The target, a HIT domain-containing protein from Rhodobacterales: MEEPSQDRAHIYLVVSRNYLITCDICDTISDFDPVAEISVQEGHEHALVTIMPLRRIAVAFVEAGSEQVTKLKIDQAVQGRGGRLVLMGNAAEDELDGHSPRLRWPVLARPVSTRMILKQLALPQHSIRSKRCFAGLR

The starting design, a minibinder of 66 residues: SPPPVEFKKVELKKDKDGKKYLRLIFTNGDIVDVYSLEEAFEALKKQGMEQNKEDVKDIVDTVLFN

A model of the two together, with the target as the first chain:
Amino acid sequence: MEEPSQDRAHIYLVVSRNYLITCDICDTISDFDPVAEISVQEGHEHALVTIMPLRRIAVAFVEAGSEQVTKLKIDQAVQGRGGRLVLMGNAAEDELDGHSPRLRWPVLARPVSTRMILKQLALPQHSIRSKRCFAGLR
Amino acid sequence: SPPPVEFKKVELKKDKDGKKYLRLIFTNGDIVDVYSLEEAFEALKKQGMEQNKEDVKDIVDTVLFN
């Protein structure tokens, strides 16, 4: 009876229309995780569709405010795949600056640095793995 | 028995009339275009993927109904 020693997600999502920030995030991810698979999307609906078949996500960097991620259920889709959600962009920064009680996720506020991105990548991933019991097997 | 069927890829598309639909591509090679939650659930049932219903419901509701 064997258990996997590590069950780490290697799929990352970046949802943004900002080319420079997207490139910085993707470069930082590739340095942090050499086997990373990075999905880059400009639209939130396309992002949701792209992640539908995925079982695991490591981190999703999403240009949106809290209201939009909740309305579109992006938070649930990412969390259900064990992923961490990190917000960016004007709406997220306004919420951070205003101490919005709805803000439940970290924000990459501009100017975004490699250190800020690495901090989010290094945090522990959420566990979503549930072993299904077959007749007596472990 | 054979490995379970899974999603290989899902695409958000528009038809000639501008109506949005999802193209469901399965690991067994089947492709099903769905315009509604009911059609998506029927596709899942035919593929033996009824355990995916809740996840698919949330995404279909968001993407196809705005």
């Amino acid at each position: 009876m064997e258990e996997p020693s590590q069950d780490r997600a290697h799929i990352y999502l970046v949802v943004s229309r900002n080319y420079l920030i997207t490139c910085d995030i993707c470069d930082t991810i590739s340095d942090f995780d050499p086997v990373a698979e990075i999905s880059v999307q400009e639209g939130h609906e396309h992002a949701l569709v792209t992640i539908m078949p995925l079982r695991r996500i490591a981190v999703a960097f999403v240009e949106a405010g809290s209201e939009q991620v909740t309305k579109l259920k992006i938070d649930q889709a990412v969390q259900g795949r064990g992923g961490r959600l990190v917000l960016m962009g004007n709406a997220a920064e306004d919420e951070l600056d205003g101490h919005s009680p709805r803000l439940r996720w970290p924000v990459l506020a501009r100017p975004v640095s490699t250190r800020m991105i690495l901090k989010q990548l290094a945090l522990p991933q959420h566990s979503i793995r549930s072993k299904r019991c077959f007749a007596g097997l472990r | 028995s054979p490995p379970p069927v899974e999603f290989k890829k899902v695409e958000l598309k528009k038809d000639k009339d501008g109506k949005k639909y999802l193209r469901l591509i399965f690991t067994n090679g089947d492709i099903v275009d769905v315009y509604s939650l009911e059609e998506a659930f029927e596709a899942l049932k035919k593929q033996g993927m009824e355990q995916n219903k809740e996840d698919v419901k949330d995404i279909v509701d968001t993407v196809l109904f705005n």

The site centred on a helical stretch of the target, where Leu48, Val49 and Met52 formed a hydrophobic patch beside the loop residue Pro53. The binder covered it with Phe7 from a loop, Val10, Leu12 and Leu22 from its first two strands, and Ile59, Thr62 and Val63 from its second helix. Around the patch, binder Lys20, Asp55 and Asp58 formed salt bridges with target Glu45, Arg81 and Lys73, respectively.

All structures and outcomes here were computed predictions, not laboratory measurements. Each mutant was made from the running best and compared with it.

## Mutant 1: positions 62 and 63

The first mutant changed threonine 62 to isoleucine and valine 63 to isoleucine in the binder's second helix. Thr62 had touched target Leu48 and Leu72 and hydrogen-bonded to the Leu72 backbone, while Val63 lay against target Glu45, Leu48 and Val49.

The modelled interface improved, and this became the running best. Ile62 gave up the hydrogen bond and rested on target Leu72 and Lys73, Ile63 kept valine's partners, and binder Val56 reached target Met52. The added hydrocarbon probably filled the interface better, though neither replacement could be credited separately.

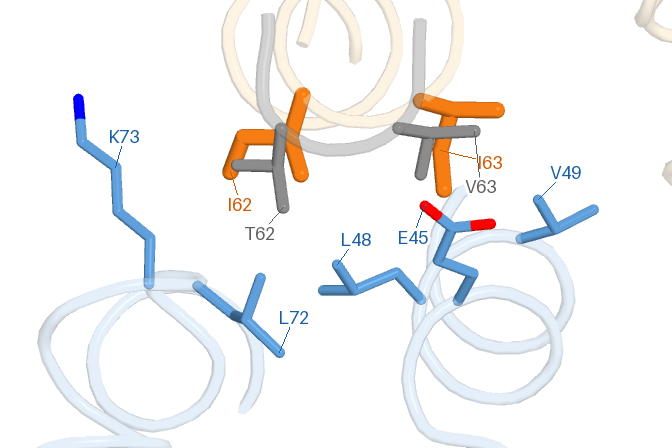
Threonine 62 and valine 63 to isoleucine, with old side chains gray, new ones orange, and target Glu45, Leu48, Val49, Leu72 and Lys73 blue. Here and below, any dashes link polar atoms that lie close in one sampled model; a bond that most other predictions lack is treated as absent in the text.

## Mutant 2: position 55

In the same helix, aspartate 55, by now only grazing target Arg81, was changed to phenylalanine. The mutant ranked far worse. The ring settled against target Met52, apparently a poor exchange for a negative charge near the arginine.

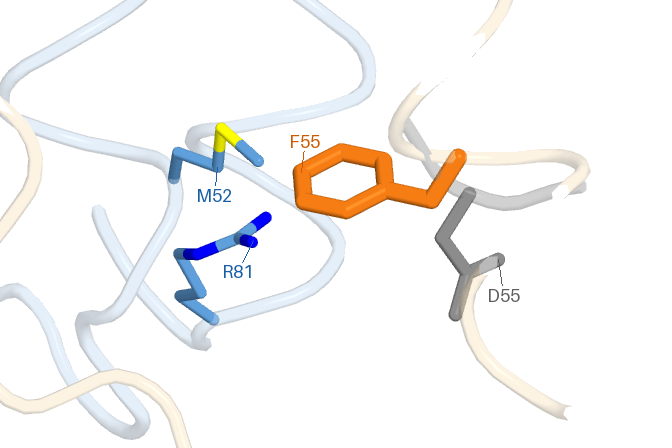
Aspartate 55 to phenylalanine near target Met52 and Arg81, with the old binder laid onto the new pose.

## Mutant 3: positions 20 and 24

The binder's second strand took two replacements, lysine 20 to serine and leucine 24 to glutamine. Lys20 had paired with target Glu45, and Leu24 had brushed target Met52.

The pair scored far below the running best. Neither new residue held a steady contact, and the salt bridges from binder Glu6 and Asp58 to target Arg55 and Lys73 also disappeared. Either the lost lysine charge or a polar group beside the hydrophobic patch could have been responsible.

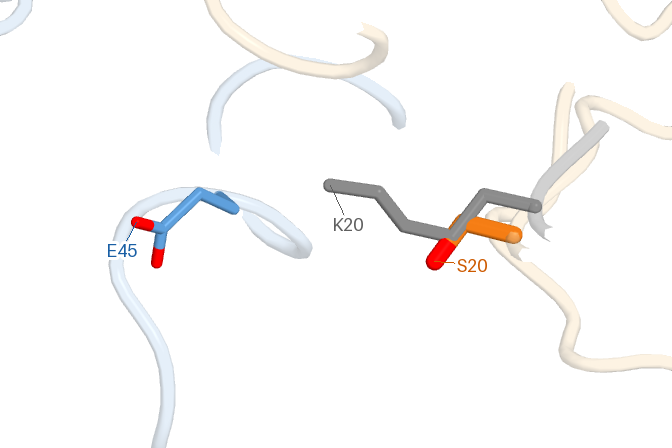
Lysine 20 to serine, with target Glu45.

## Mutant 4: position 10

Changing valine 10 to isoleucine enlarged a first-strand residue that sat against target Val49, Met52 and Pro53. The design ranked worse. Isoleucine kept those partners, but contacts elsewhere were reshuffled: target Val49 exchanged binder Leu12 for Ile59, and target Met52 exchanged binder Val56 for Asp55. The extra carbon may have disturbed an already close fit.

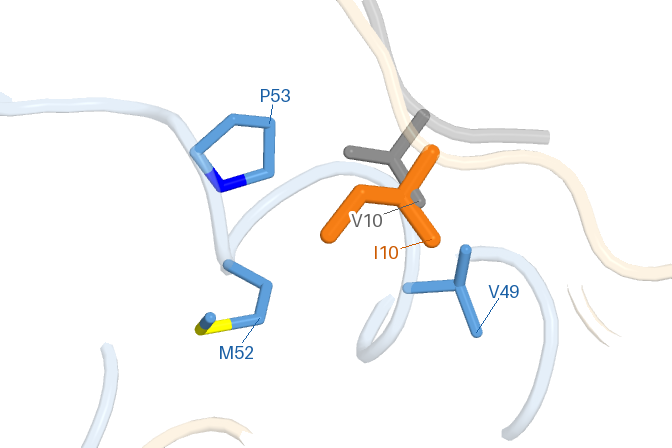
Valine 10 to isoleucine, with target Val49, Met52 and Pro53.

## Mutant 5: position 65

Phenylalanine 65, in the binder's terminal loop and without a steady target contact, was changed to aspartate. This mutant scored above the running best and took its place. Asp65 had no steady partner either, and binder Glu6 lost its salt bridge to target Arg55, so the contacts did not explain the gain.

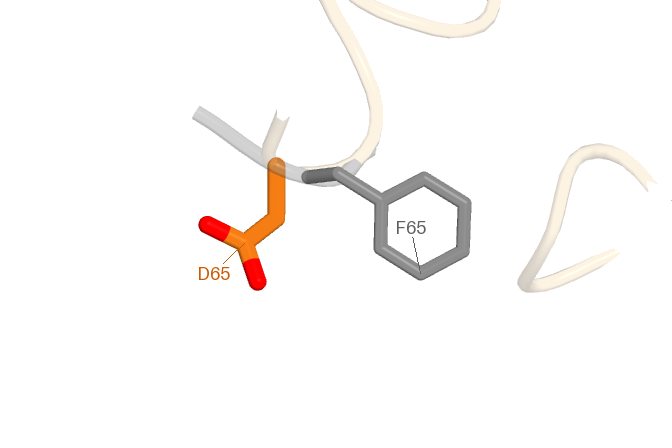
Phenylalanine 65 to aspartate, with no target residue close enough to draw.

## Mutant 6: positions 7 and 22

Phenylalanine 7 to tyrosine was combined with leucine 22 to asparagine. From its loop, Phe7 had touched target Pro53, while Leu22 in the second strand met target Val49.

The modelled interface deteriorated sharply, and the binder could no longer be placed on the target with confidence. Both replacements added polarity at hydrophobic contacts, a plausible cause, but their effects could not be separated.

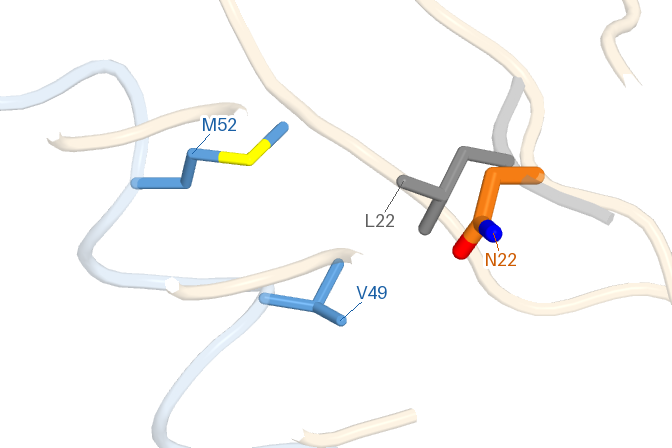
Leucine 22 to asparagine near target Val49 and Met52, with the mutant laid onto the earlier design's pose.

## Mutant 7: position 58

Aspartate 58 to asparagine neutralized a second-helix residue that formed a salt bridge with target Lys73. The result ranked worse. Asn58 still touched the lysine and hydrogen-bonded to it, while several neighbouring contacts shifted. Because the two side chains are nearly the same size, the comparison suggested that the charge itself mattered.

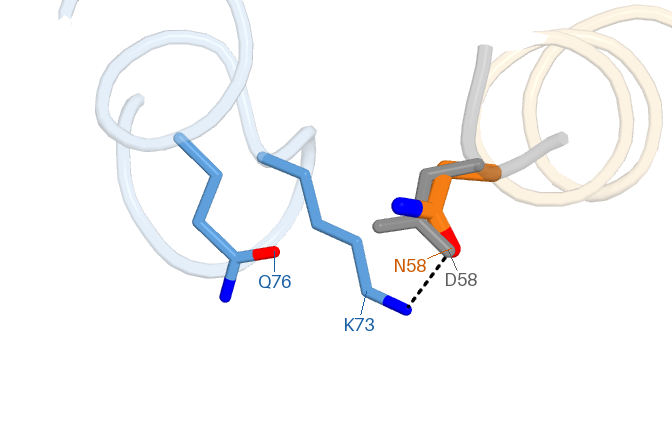
Aspartate 58 to asparagine, with target Lys73 and Gln76.

## Mutant 8: positions 7 and 63

This mutant changed phenylalanine 7 to tyrosine and isoleucine 63 to tyrosine. Phe7 had rested on target Pro53, and Ile63 on target Glu45 and Val49.

It scored far below the running best. Tyr7 added target Met52, while Tyr63 added target His46 and Leu48 and a hydrogen bond to the Glu45 backbone. However, binder Lys20 lost its salt bridge, and binder Leu12 and Leu22 left target Val49. The bulky Tyr63 may have displaced the strands, although it was never tested alone.

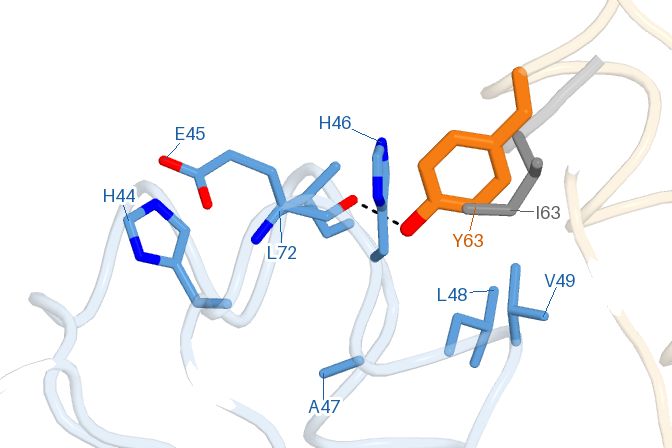
Isoleucine 63 to tyrosine, with target residues including Glu45, His46, Leu48 and Val49.

## Mutant 9: positions 10 and 59

Valine 10 to tyrosine came with isoleucine 59 to leucine. Val10 had contacted target Val49, Met52 and Pro53, and Ile59, in the second helix, target Leu48, Met52 and Ala77.

The combination ranked far worse. Tyr10 kept valine's partners and Leu59 traded target Ala77 for Val49, while binder Phe7 and Leu22 lost target Pro53 and Val49, respectively. Crowding by the tyrosine seemed plausible, but leucine's different branching could also have contributed.

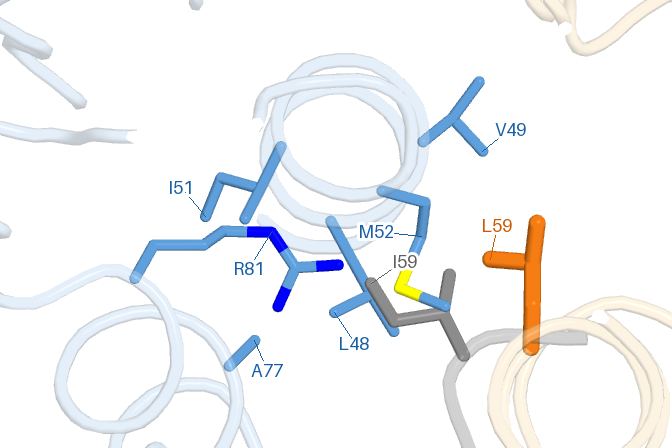
Isoleucine 59 to leucine, with target residues including Leu48, Val49, Met52 and Ala77.

## Mutant 10: position 10

Valine 10 to isoleucine was tried again, now with Asp65 in the binder. The valine still lay against target Val49, Met52 and Pro53.

The modelled interface deteriorated greatly. Ile10 touched the same residues, but the binder shifted on the target, and its Val56 and Ile59 lost target Met52 and Leu48, respectively. This again suggested little room for anything larger than valine.

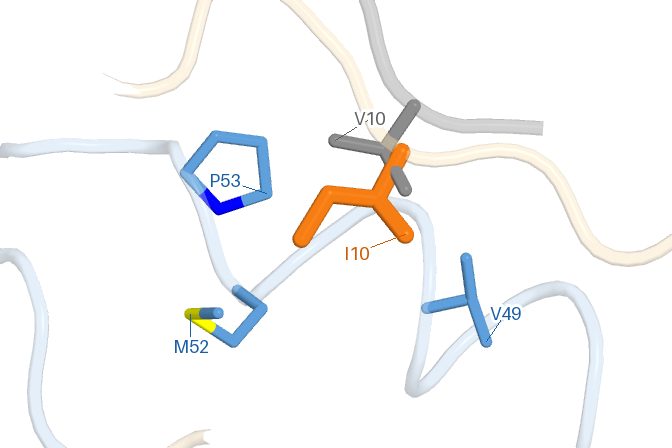
Valine 10 to isoleucine beside target Val49, Met52 and Pro53.

## Mutant 11: position 56

Valine 56, which leaned on target Met52 from the second helix, was changed to leucine. The mutant scored below the running best. Despite its length, leucine only skimmed Met52, and binder Val60 lost touch with that residue too. Valine's compact shape, branching close to the backbone, probably fitted better.

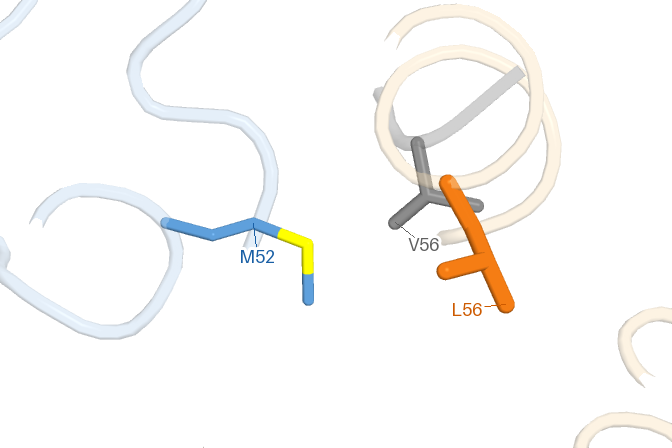
Valine 56 to leucine near target Met52, with the old binder laid onto the new pose.

## Mutant 12: position 7

Phenylalanine 7 to tyrosine was next made alone, adding a hydroxyl to the ring that touched target Pro53. It ranked far worse. Tyr7 contacted target Met52 and Pro53, while binder Asp55 lost a backbone hydrogen bond to target Arg81.

These modest changes hardly explained the drop, though burying a hydroxyl without a partner can be costly. The result also meant that the other replacements in mutants 6 and 8 were not necessarily to blame.

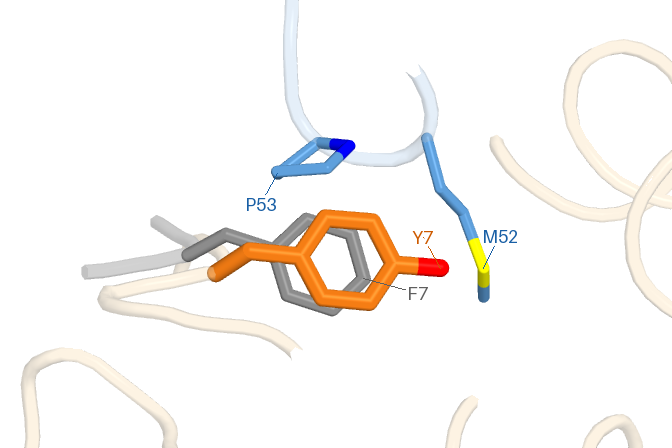
Phenylalanine 7 to tyrosine, with target Met52 and Pro53.

## Mutant 13: position 59

Isoleucine 59 to phenylalanine put a ring where the binder's second helix met target Leu48, Met52 and Ala77. The modelled interface improved, making this the running best.

Phe59 kept those partners and extended to target Ile51 and Arg81, and binder Asp55 exchanged its backbone hydrogen bond to Arg81 for a salt bridge. The ring likely filled space that isoleucine had left open, outweighing the departure of binder Leu12 and Leu22 from target Val49.

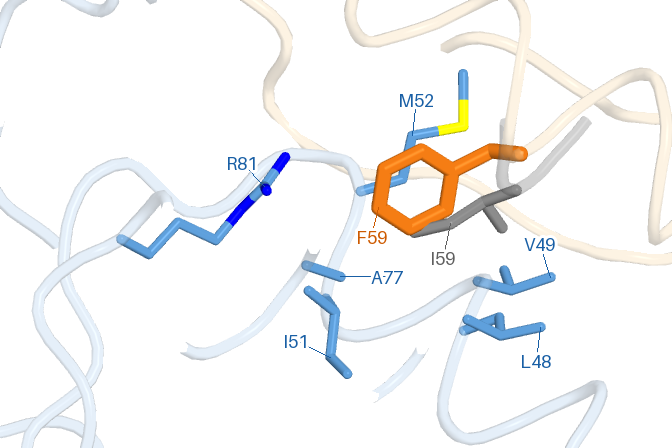
Isoleucine 59 to phenylalanine, with target Leu48, Val49, Ile51, Met52, Ala77 and Arg81.

## Mutant 14: position 55

Aspartate 55 to phenylalanine was repeated, this time with the aspartate in a salt bridge to target Arg81. The mutant scored far below the running best. Phe55 made only glancing contact with the arginine, and binder Phe59 lost it altogether. The charge pair may have helped hold Arg81 against the Phe59 ring.

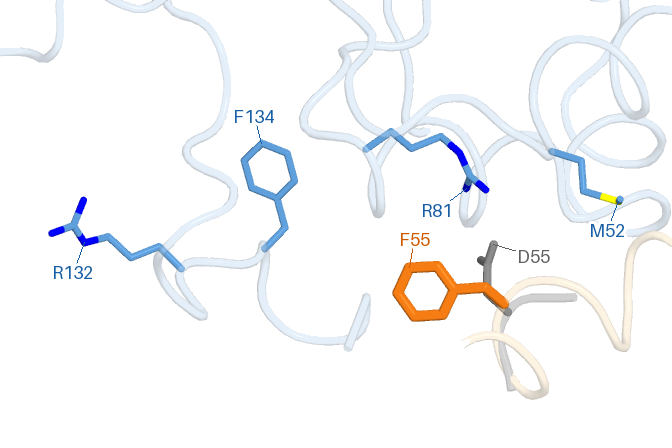
Aspartate 55 to phenylalanine, with target Met52, Arg81, Arg132 and Phe134.

## Mutant 15: position 40

In the binder's first helix, alanine 40, which had no lasting target contact, was changed to phenylalanine. A large deterioration of the modelled interface followed. Phe40 reached target Met52, but binder Phe59 lost target Ile51, Met52 and Arg81 while picking up Lys73. The new ring appeared to push Phe59 out of its seat.

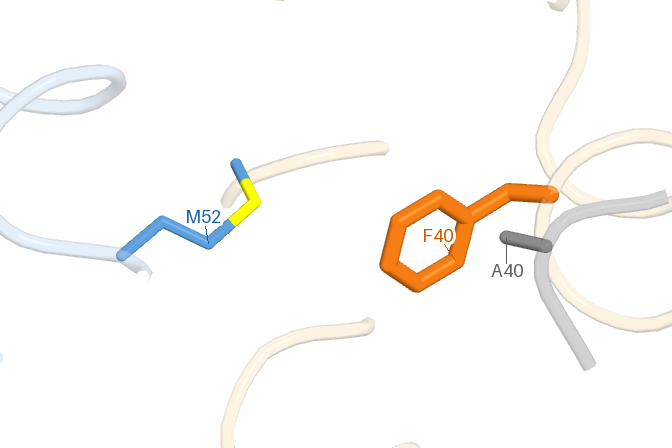
Alanine 40 to phenylalanine, with target Met52.

## Mutant 16: positions 10 and 55

Valine 10 to isoleucine was paired with aspartate 55 to phenylalanine. Val10 had touched target Val49, Met52 and Pro53, and Asp55 had bridged to target Arg81.

Together they ranked far worse. Ile10 lost target Pro53, and although Phe55 met target Met52, Arg81 and Phe134, binder Phe59 lost target Ile51 and Arg81. Each replacement had been unfavorable alone, and the new contacts apparently rescued neither.

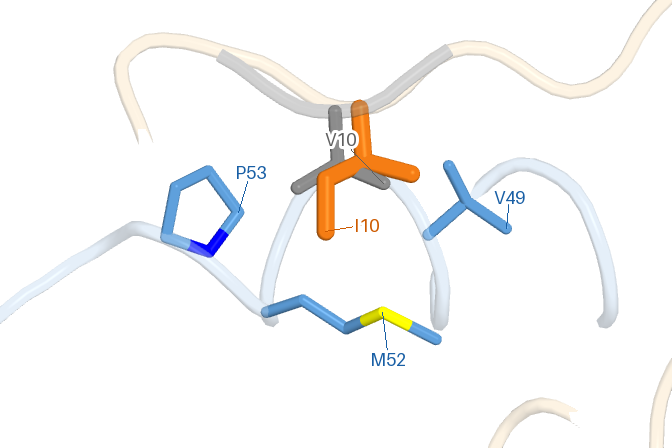
Valine 10 to isoleucine in the double mutant, with target Val49, Met52 and Pro53.

## The overall best

Mutant 13 was the best design: SPPPVEFKKVELKKDKDGKKYLRLIFTNGDIVDVYSLEEAFEALKKQGMEQNKEDVKDFVDIILDN

It carried threonine 62 to isoleucine, valine 63 to isoleucine, phenylalanine 65 to aspartate and isoleucine 59 to phenylalanine. It ranked far better than the start, and its interface was predicted with confidence.

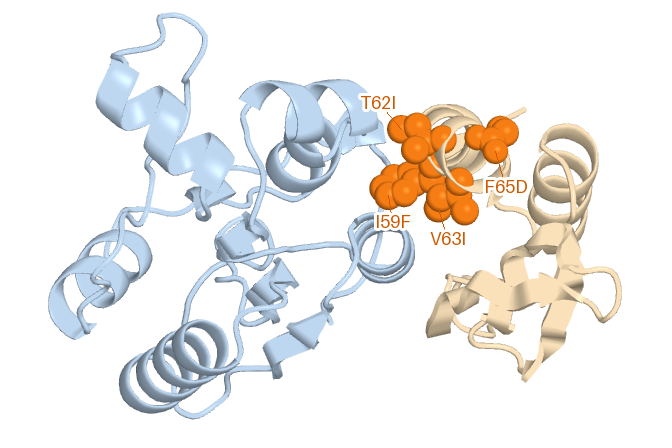
The final complex, with the target pale blue, the binder pale orange and side chains that differ from the start as orange spheres.

## What the target wanted

The predictions favored a closely fitted hydrophobic face over target Leu48, Val49, Ile51, Met52 and Pro53. On the binder, that meant phenylalanine at 7 and 59 and compact valines at 10 and 56. Isoleucines at 62 and 63, favored as a pair, carried this face from target Val49 to Leu72 and Lys73.

At the rim, they favored complementary charges: binder Asp55 against target Arg81, binder Asp58 against target Lys73 and, less certainly, binder Lys20 against target Glu45. Aspartate was also preferred to phenylalanine at binder position 65, without a steady contact.

The changes to avoid in the binder were tyrosine at 7, larger side chains at 10 or 56, phenylalanine at 40 or 55, and loss of the rim charges. Extra contacts alone did not ensure a better prediction, since added bulk often displaced contacts already in place.